What a binder needs on a LIM domain surface

The target is a LIM zinc-binding domain-containing protein from Tylenchina: MFGTAQDPAIVDCAICEKRVEHADKFVVEKEIIHKDCFKCALCGTRLQVGFCAMELSLYNRYGPRWYCSLICAHQPQAVKEAKLKEMGISVRQPKTKKEN
The starting binder, an 81-residue minibinder, is: GRYYRFEYYSPVSGSWMRVLVPARLAEYFLRKVLRMEGRRVLFDVETDSREAAREARRLLRRLGLRYRLRLVSKLPRASNQ

A model of the two together, with the target as the first chain:
């Protein structure tokens, strides 16, 4: 029994790990997130493509995170990591195959 | 609008950075990095047209910055001016 035209896969936000509905969907650098989750991981300001920076070390350990401008992006890594821990974000676990 | 993608190691932050910058703000961005990080940073610079590559090369040379330049298939366009 081949399926109908397949429904779009349900995916979880790469930042908050909760379900993303089509109306809230935003894609940046191949990550699927909620539009409202695209905020600076240090100061919380809303981000725009072209006005944000990614720090690859924290990305690898805590999942995708972006920072506003050069001010937050160039803070010491320890300061940025401390903020993630304060927010209750733990080191990234390997993804399971049941998603998504 | 036209964008450049800069990747570089930032001794100040201790991390590899990836920044997508509108071309009209590229000099401002590079001068800020120069003030914060000095001239030792090697920029991997991605552009999506030959014209963009020539403009980026001219800018980076004028500022005396170290770089490697790559032409890629697509970068996002600016949503506003």
């Amino acid at each position: 029994m081949f399926g109908t035209a397949q429904d779009p896969a349900i995916v979880d936000c790469a930042i908050c790990e909760k379900r993303v509905e089509h109306a809230d969907k935003f894609v940046v650098e191949k990550e699927i997130i909620h539009k409202d989750c695209f905020k600076c991981a240090l100061c919380g300001t809303r981000l725009q493509v072209g006005f944000c920076a990614m720090e690859l070390s924290l990305y690898n350990r805590y999942g995708p995170r972006w920072y506003c401008s050069l001010i937050c992006a160039h803070q010491p890594q320890a300061v940025k990591e401390a903020k993630l821990k304060e927010m209750g974000i733990s080191v990234r676990q390997p993804k399971t195959k049941k998603e998504n | 609008g036209r964008y450049y993608r800069f990747e570089y190691y930032s001794p100040v932050s201790g991390s590899w950075m990836r920044v997508l910058v509108p071309a009209r703000l590229a000099e401002y961005f590079l001068r800020k990095v120069l003030r914060m990080e000095g001239r030792r940073v090697l920029f991997d610079v991605e552009t999506d047209s030959r014209e963009a590559a020539r403009e980026a090369r001219r800018l980076l040379r004028r500022l005396g910055l170290r770089y490697r330049l790559r032409l890629v298939s697509k970068l996002p366009r600016a949503s506003n001016q």

LIM domains are zinc-binding modules that often serve as docking surfaces for other proteins. The site here combines a target strand from Cys52 to Glu55, the loop before it (Val49 to Phe51), a second strand ending near Glu29, and a helical stretch carrying Leu70, Ile71, Ala73 and His74. In the starting model, the binder's second strand, roughly residues 14 to 22, runs along the target's Cys52 to Leu56, while its first helix faces Leu70 and His74. All structures, and all rises, falls and ties below, are computed estimates, not measurements.

Each round makes one or two substitutions in the running best, the design to beat. What would you expect from isoleucine in place of Met17 together with phenylalanine in place of Leu20, both on the binder's second strand? The pair scores above the start and is carried forward. Met17 packs on the target's Glu55 and Ala73; Ile17 keeps Ala73 and exchanges Glu55 for His74. Position 20 only grazes the loop around Gly50 and Phe51, before and after. Added hydrophobic bulk may help here, but the round cannot say which substitution matters more.

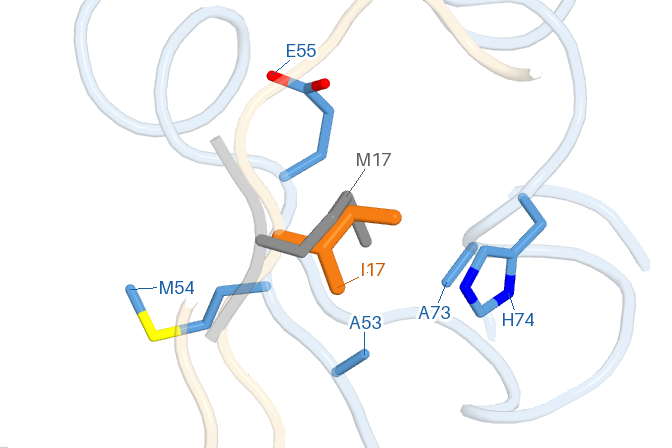
Isoleucine in place of Met17, with the old side chain gray, the new one orange and the target's Ala53, Met54, Glu55, Ala73 and His74 blue. Only one of the repeated predictions is pictured each time, with dashes for its possible hydrogen bonds; the text goes by what most predictions agree on, which may be fewer bonds.

Next door, Trp16 packs on the target's Leu56. Does leucine in place of Trp16 give up too much surface? No: it scores above the running best and replaces it. Leu16 still packs on Leu56 and keeps the backbone-to-backbone hydrogen bond there, and the binder's backbone at this position gains a hydrogen bond to Ser57. A compact aliphatic side chain probably suits Leu56 better than a bulky indole.

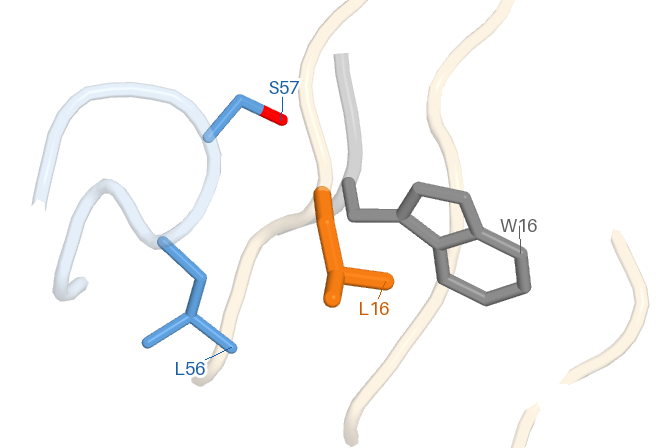
Leucine in place of Trp16, beside the target's Leu56 and Ser57.

Can two small serines in loops give way to large rings, with histidine in place of Ser13 and tryptophan in place of Ser79? This design falls far below the running best and is dropped. Ser13 packs on the target's His74 and shares a backbone hydrogen bond with Gln77; Ser79 has a similar bond with Val27. The model finds no reliable placement for the new version, so there are no new contacts to compare. Size is a plausible culprit, at either position or both.

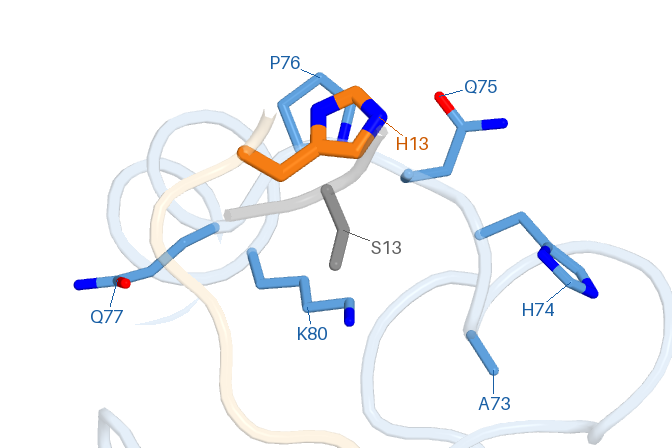
Histidine in place of Ser13, near the target's Ala73, His74, Gln75, Pro76, Gln77 and Lys80.

What about tyrosine in place of Ser15, on the second strand, with asparagine in place of Gln81 at the chain's end? Again the score lands far below, and the running best stays. Ser15 hydrogen-bonds to the target's Glu55 and Gln77, whereas Gln81 only brushes Lys25 and Val27. The changed binder has no trustworthy predicted pose. Tyrosine's bulk may be too much where a small serine sits, though the two substitutions are not separated.

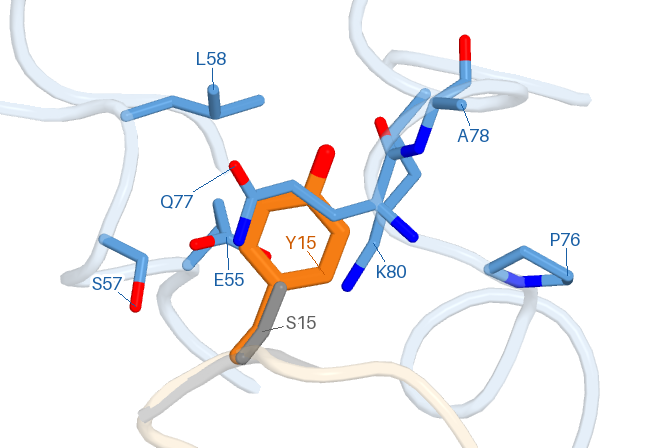
Tyrosine in place of Ser15, laid onto the earlier design's pose, near the target's Glu55, Ser57, Leu58, Pro76, Gln77, Ala78 and Lys80.

Turn to the first helix: can it take charge, as arginine in place of Leu25 and glutamate in place of Met36? The result is about level with the running best, which is kept. Arg25 still packs on the target's Phe51. Met36 packs on Leu70 and His74, while Glu36 hydrogen-bonds to His74 instead. Elsewhere, the salt bridge between the binder's Arg5 and the target's Glu29 disappears. Gains and losses may simply offset each other.

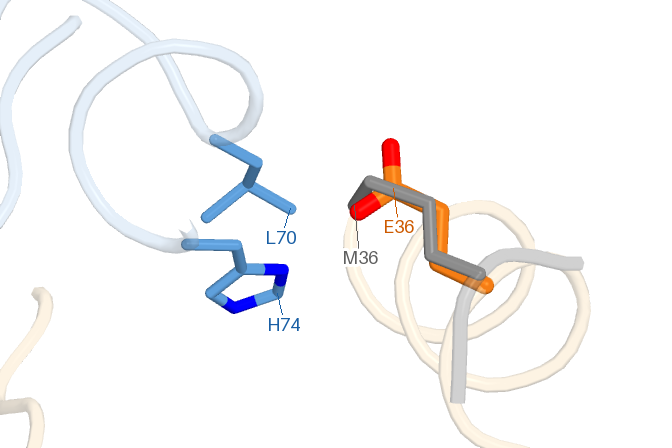
Glutamate in place of Met36, facing the target's Leu70 and His74.

Would polar side chains serve as well near His74, with serine in place of Val12 and glutamine in place of Ile17? Far from it; the score drops well below the running best, which stands. Val12 touches the target's His74 lightly and Ile17 packs on it. After the change, the prediction no longer settles on a binding pose. Losing two hydrophobic side chains at once is a likely reason, but their shares are unknown.

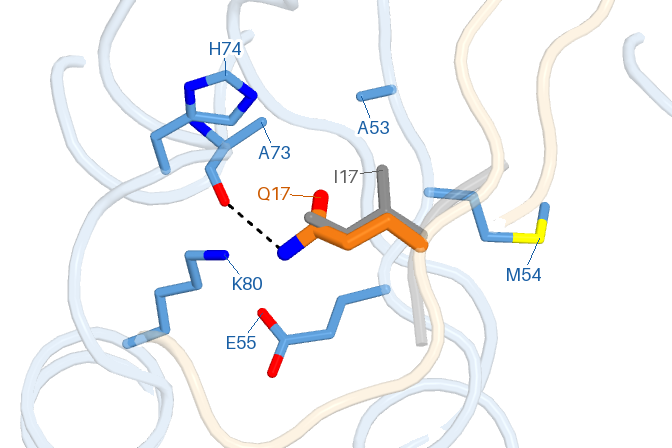
Glutamine in place of Ile17, near the target's Ala53, Met54, Glu55, Ala73, His74 and Lys80.

Is methionine in place of Leu16 a fair exchange, if methionine also stands in place of Glu7 on the first strand? The pair scores below the running best and is set aside. Met16 keeps its packing and backbone bond with the target's Leu56 but loses the backbone bond to Ser57. Glu7 packs on Leu56; Met7 merely grazes it. The Arg5 salt bridge with Glu29 goes too. Methionine's longer, more flexible chain may fit less well at 16, though position 7 could share the blame.

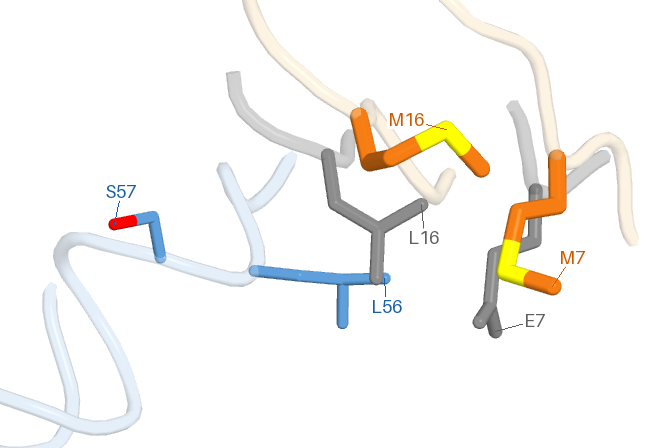
Methionine in place of Leu16 and of Glu7, beside the target's Leu56 and Ser57.

Could two tyrosines improve the strand, in place of Arg18 and in place of Phe20? They send the score far below the running best, so neither is kept. Arg18 forms a salt bridge with the target's Glu29, which Tyr18 cannot, although the backbone bond with Met54 survives. Tyr20 actually gains a hydrogen bond to Glu29 and a backbone bond with Cys52. The lost charge pairing is a reasonable suspect, but these contacts do not explain so large a fall.

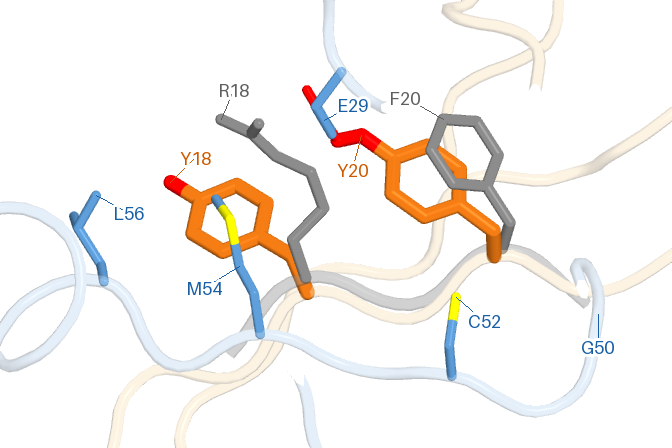
Tyrosine in place of Arg18 and of Phe20, near the target's Glu29, Gly50, Cys52, Met54 and Leu56.

If an aromatic does not serve at 18, does a small hydrophobic? Try valine in place of Arg18, with arginine in place of Tyr3 on the first strand. The design comes out below the running best and goes no further. Val18 packs on the target's Met54 and Leu56 and keeps the backbone bond, but has no charge to offer Glu29. Tyr3 packs on Val49, while Arg3 finds no lasting contact. Either loss could matter.

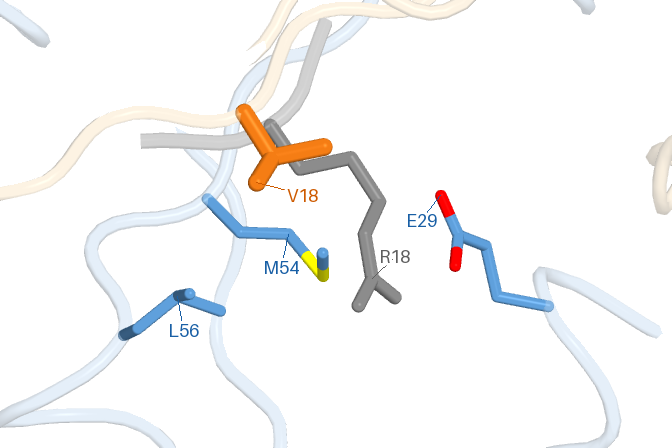
Valine in place of Arg18, near the target's Glu29, Met54 and Leu56.

How much does a hydroxyl at the edge count? Alanine in place of Ser10, at the end of the first strand, answers that alone: the score is about the same, and the running best is retained. Both side chains only skim the target's His74. The serine's polarity seems to matter little here.

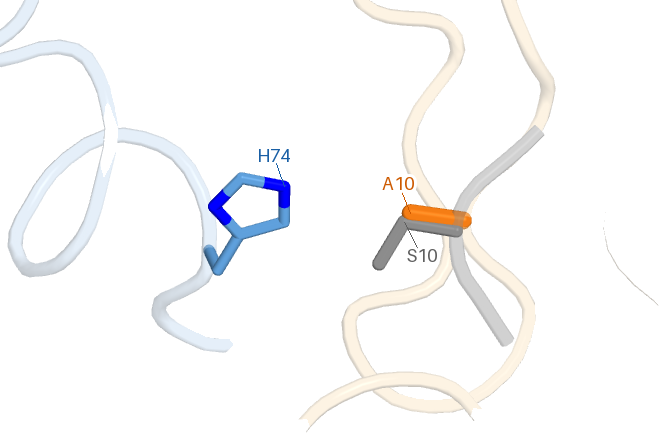
Alanine in place of Ser10, near the target's His74.

Does a larger aliphatic work at 18, with isoleucine in place of Arg18 and leucine in place of Met36? This version also scores below, and is not adopted. Ile18 packs on the target's Met54 and keeps the backbone bond there, but the salt bridge with Glu29 is gone. Leu36 still packs on His74 yet no longer on Leu70. The missing positive charge is again a likely factor, not a proven one.

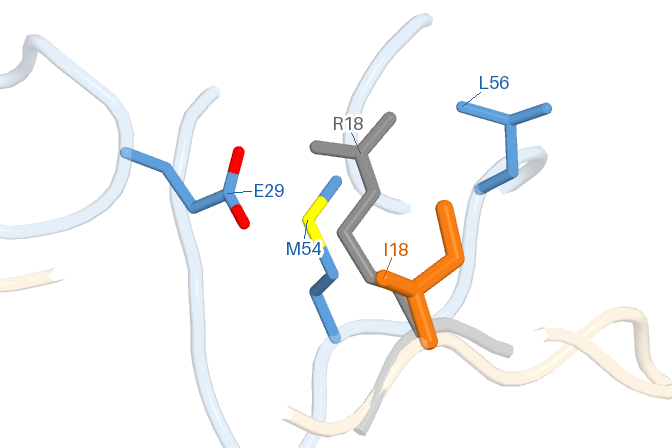
Isoleucine in place of Arg18, near the target's Glu29, Met54 and Leu56.

What if Ser15 becomes smaller instead of larger, with alanine in place of Ser15 and isoleucine in place of Ala78 in the final loop? The running best survives, since this pair scores below it. Ser15's hydrogen bonds to the target's Glu55 and Gln77 vanish, leaving Ala15 packed on Glu55. Ile78 packs on Phe26 and Val49, but not on Val28 as Ala78 does. Alanine has no polar group to replace the serine's, which may be part of the cost.

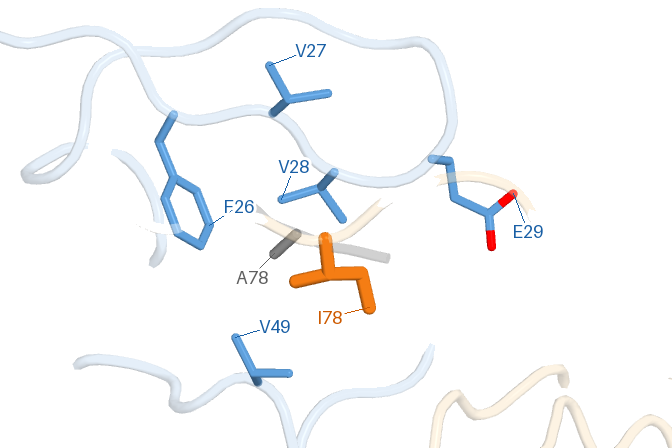
Isoleucine in place of Ala78, near the target's Phe26, Val27, Val28, Glu29 and Val49.

Near the target's Lys25, should a negative charge help? With glutamate in place of Gln81, and nothing else changed, the score is about level, and the substitution is not carried forward. Gln81 barely reaches Lys25 and Val27, and Glu81 makes no steady contact at all. The chain's end is probably too loosely engaged for its charge to count.

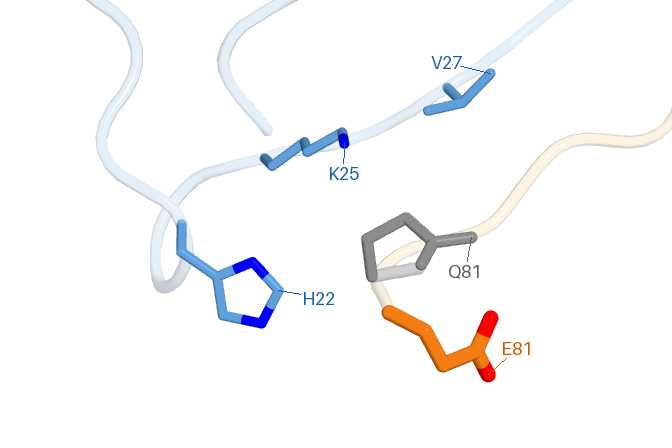
Glutamate in place of Gln81, near the target's His22, Lys25 and Val27.

Can an aromatic return to position 16, as phenylalanine in place of Leu16, alongside tyrosine in place of Glu7? The score falls below the running best, and Leu16 stays. Phe16 still packs on the target's Leu56 and keeps the backbone bond, but the one to Ser57 is lost, as are hydrogen bonds from Gly14 and Ser15 to Gln77. Tyr7 only skims Leu56. A flat ring may suit this spot less than leucine, with position 7 a possible contributor.

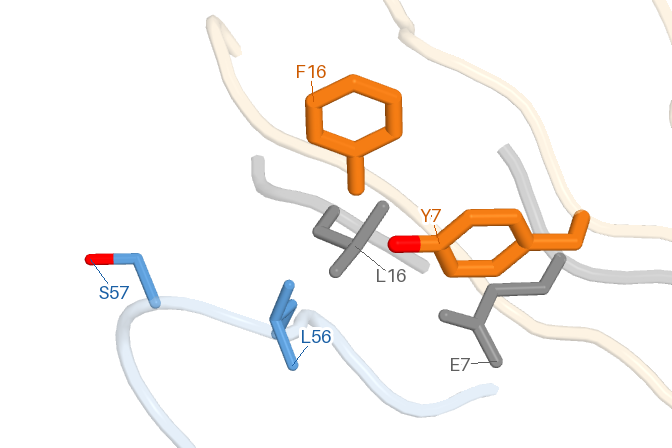
Phenylalanine in place of Leu16 and tyrosine in place of Glu7, beside the target's Leu56 and Ser57.

Is Ser13 replaceable by something small? Consider alanine in place of Ser13 with proline in place of Arg77 in the last loop. Together they score below the running best and are left out. Ala13 keeps both the packing on the target's His74 and the backbone bond with Gln77. Arg77 lightly touches Val27, Val28 and Glu29; Pro77 touches only Val27. Removing a positive charge near Glu29 may hurt, but the pair leaves this open.

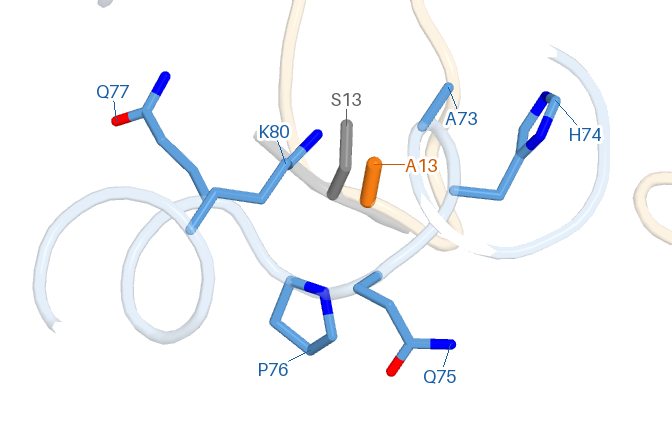
Alanine in place of Ser13, near the target's Ala73, His74, Gln75, Pro76, Gln77 and Lys80.

Back on the first helix, what does phenylalanine in place of Lys32 do, with threonine in place of Glu7? It scores above, and both substitutions join the running best. Lys32 packs on the target's Leu70; Phe32 packs on Leu70 and Ile71. Thr7 gives up most of Glu7's contact with Leu56. An aromatic side chain is a natural match for two aliphatic ones, so it may well drive the gain, though the threonine is untested alone.

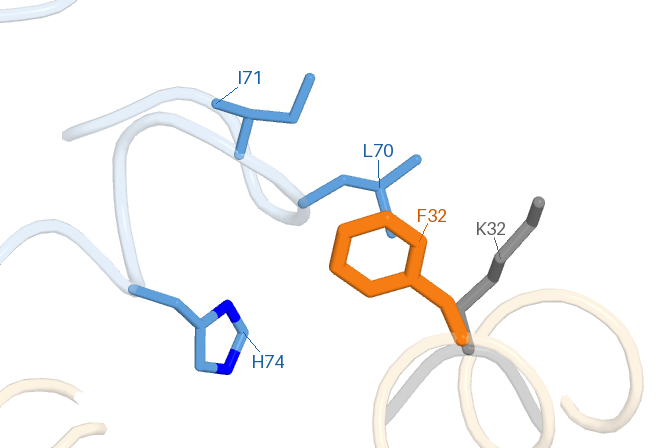
Phenylalanine in place of Lys32, facing the target's Leu70, Ile71 and His74.

Does the strand still need its ring at 20, or would leucine in place of Phe20 do? Made alone, this substitution scores below the running best, so Phe20 remains. Phe20 packs on the target's Glu29 and Cys52; Leu20 keeps the backbone bond with Cys52 but loses that packing. The larger aromatic surface appears to be worth having.

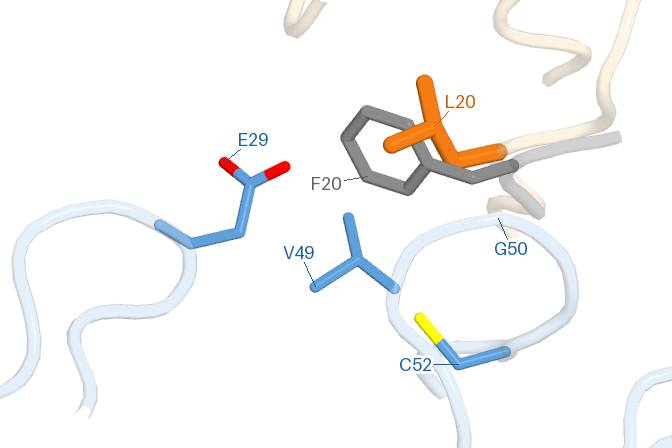
Leucine in place of Phe20, near the target's Glu29, Val49, Gly50 and Cys52.

The best design overall is therefore the one with Phe32 and Thr7, which also carries Leu16, Ile17 and Phe20. It scores far above the start, and its interface is confidently predicted: GRYYRFTYYSPVSGSLIRVFVPARLAEYFLRFVLRMEGRRVLFDVETDSREAAREARRLLRRLGLRYRLRLVSKLPRASNQ

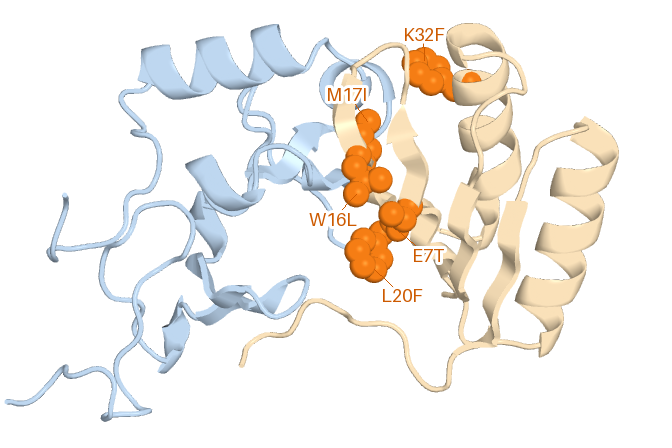
The whole final complex, with the target pale blue, the binder pale orange and the side chains that differ from the start shown as orange spheres.

What does this target want from a binder? The predictions favor a strand laid along the target's Cys52 to Leu56, held by backbone hydrogen bonds and finished with well-chosen side chains. At 16, leucine does better than tryptophan in a direct comparison; methionine and phenylalanine also trail it, though each is tried with a change at 7. At 17, a hydrophobic side chain such as isoleucine fits beside Ala73 and His74, and glutamine is a poor prospect, tested only with a second change. At 18, keep arginine to face Glu29: tyrosine, valine and isoleucine all score lower, each with a partner substitution. At 20, phenylalanine beats leucine when tested alone.

Position 15 seems to want something small and polar, since both tyrosine and alanine come with losses, again in pairs. Keeping serine at 13 is the safer choice, as neither histidine nor alanine arrives in a better design. On the helix, an aromatic at 32 looks right for Leu70 and Ile71, with the caveat about position 7. Positions 10 and 81 tolerate the single changes tried, so effort is better spent elsewhere. Above all, avoid bulk where small serines sit, polar groups in place of the hydrophobics near His74, and the loss of positive charge opposite Glu29.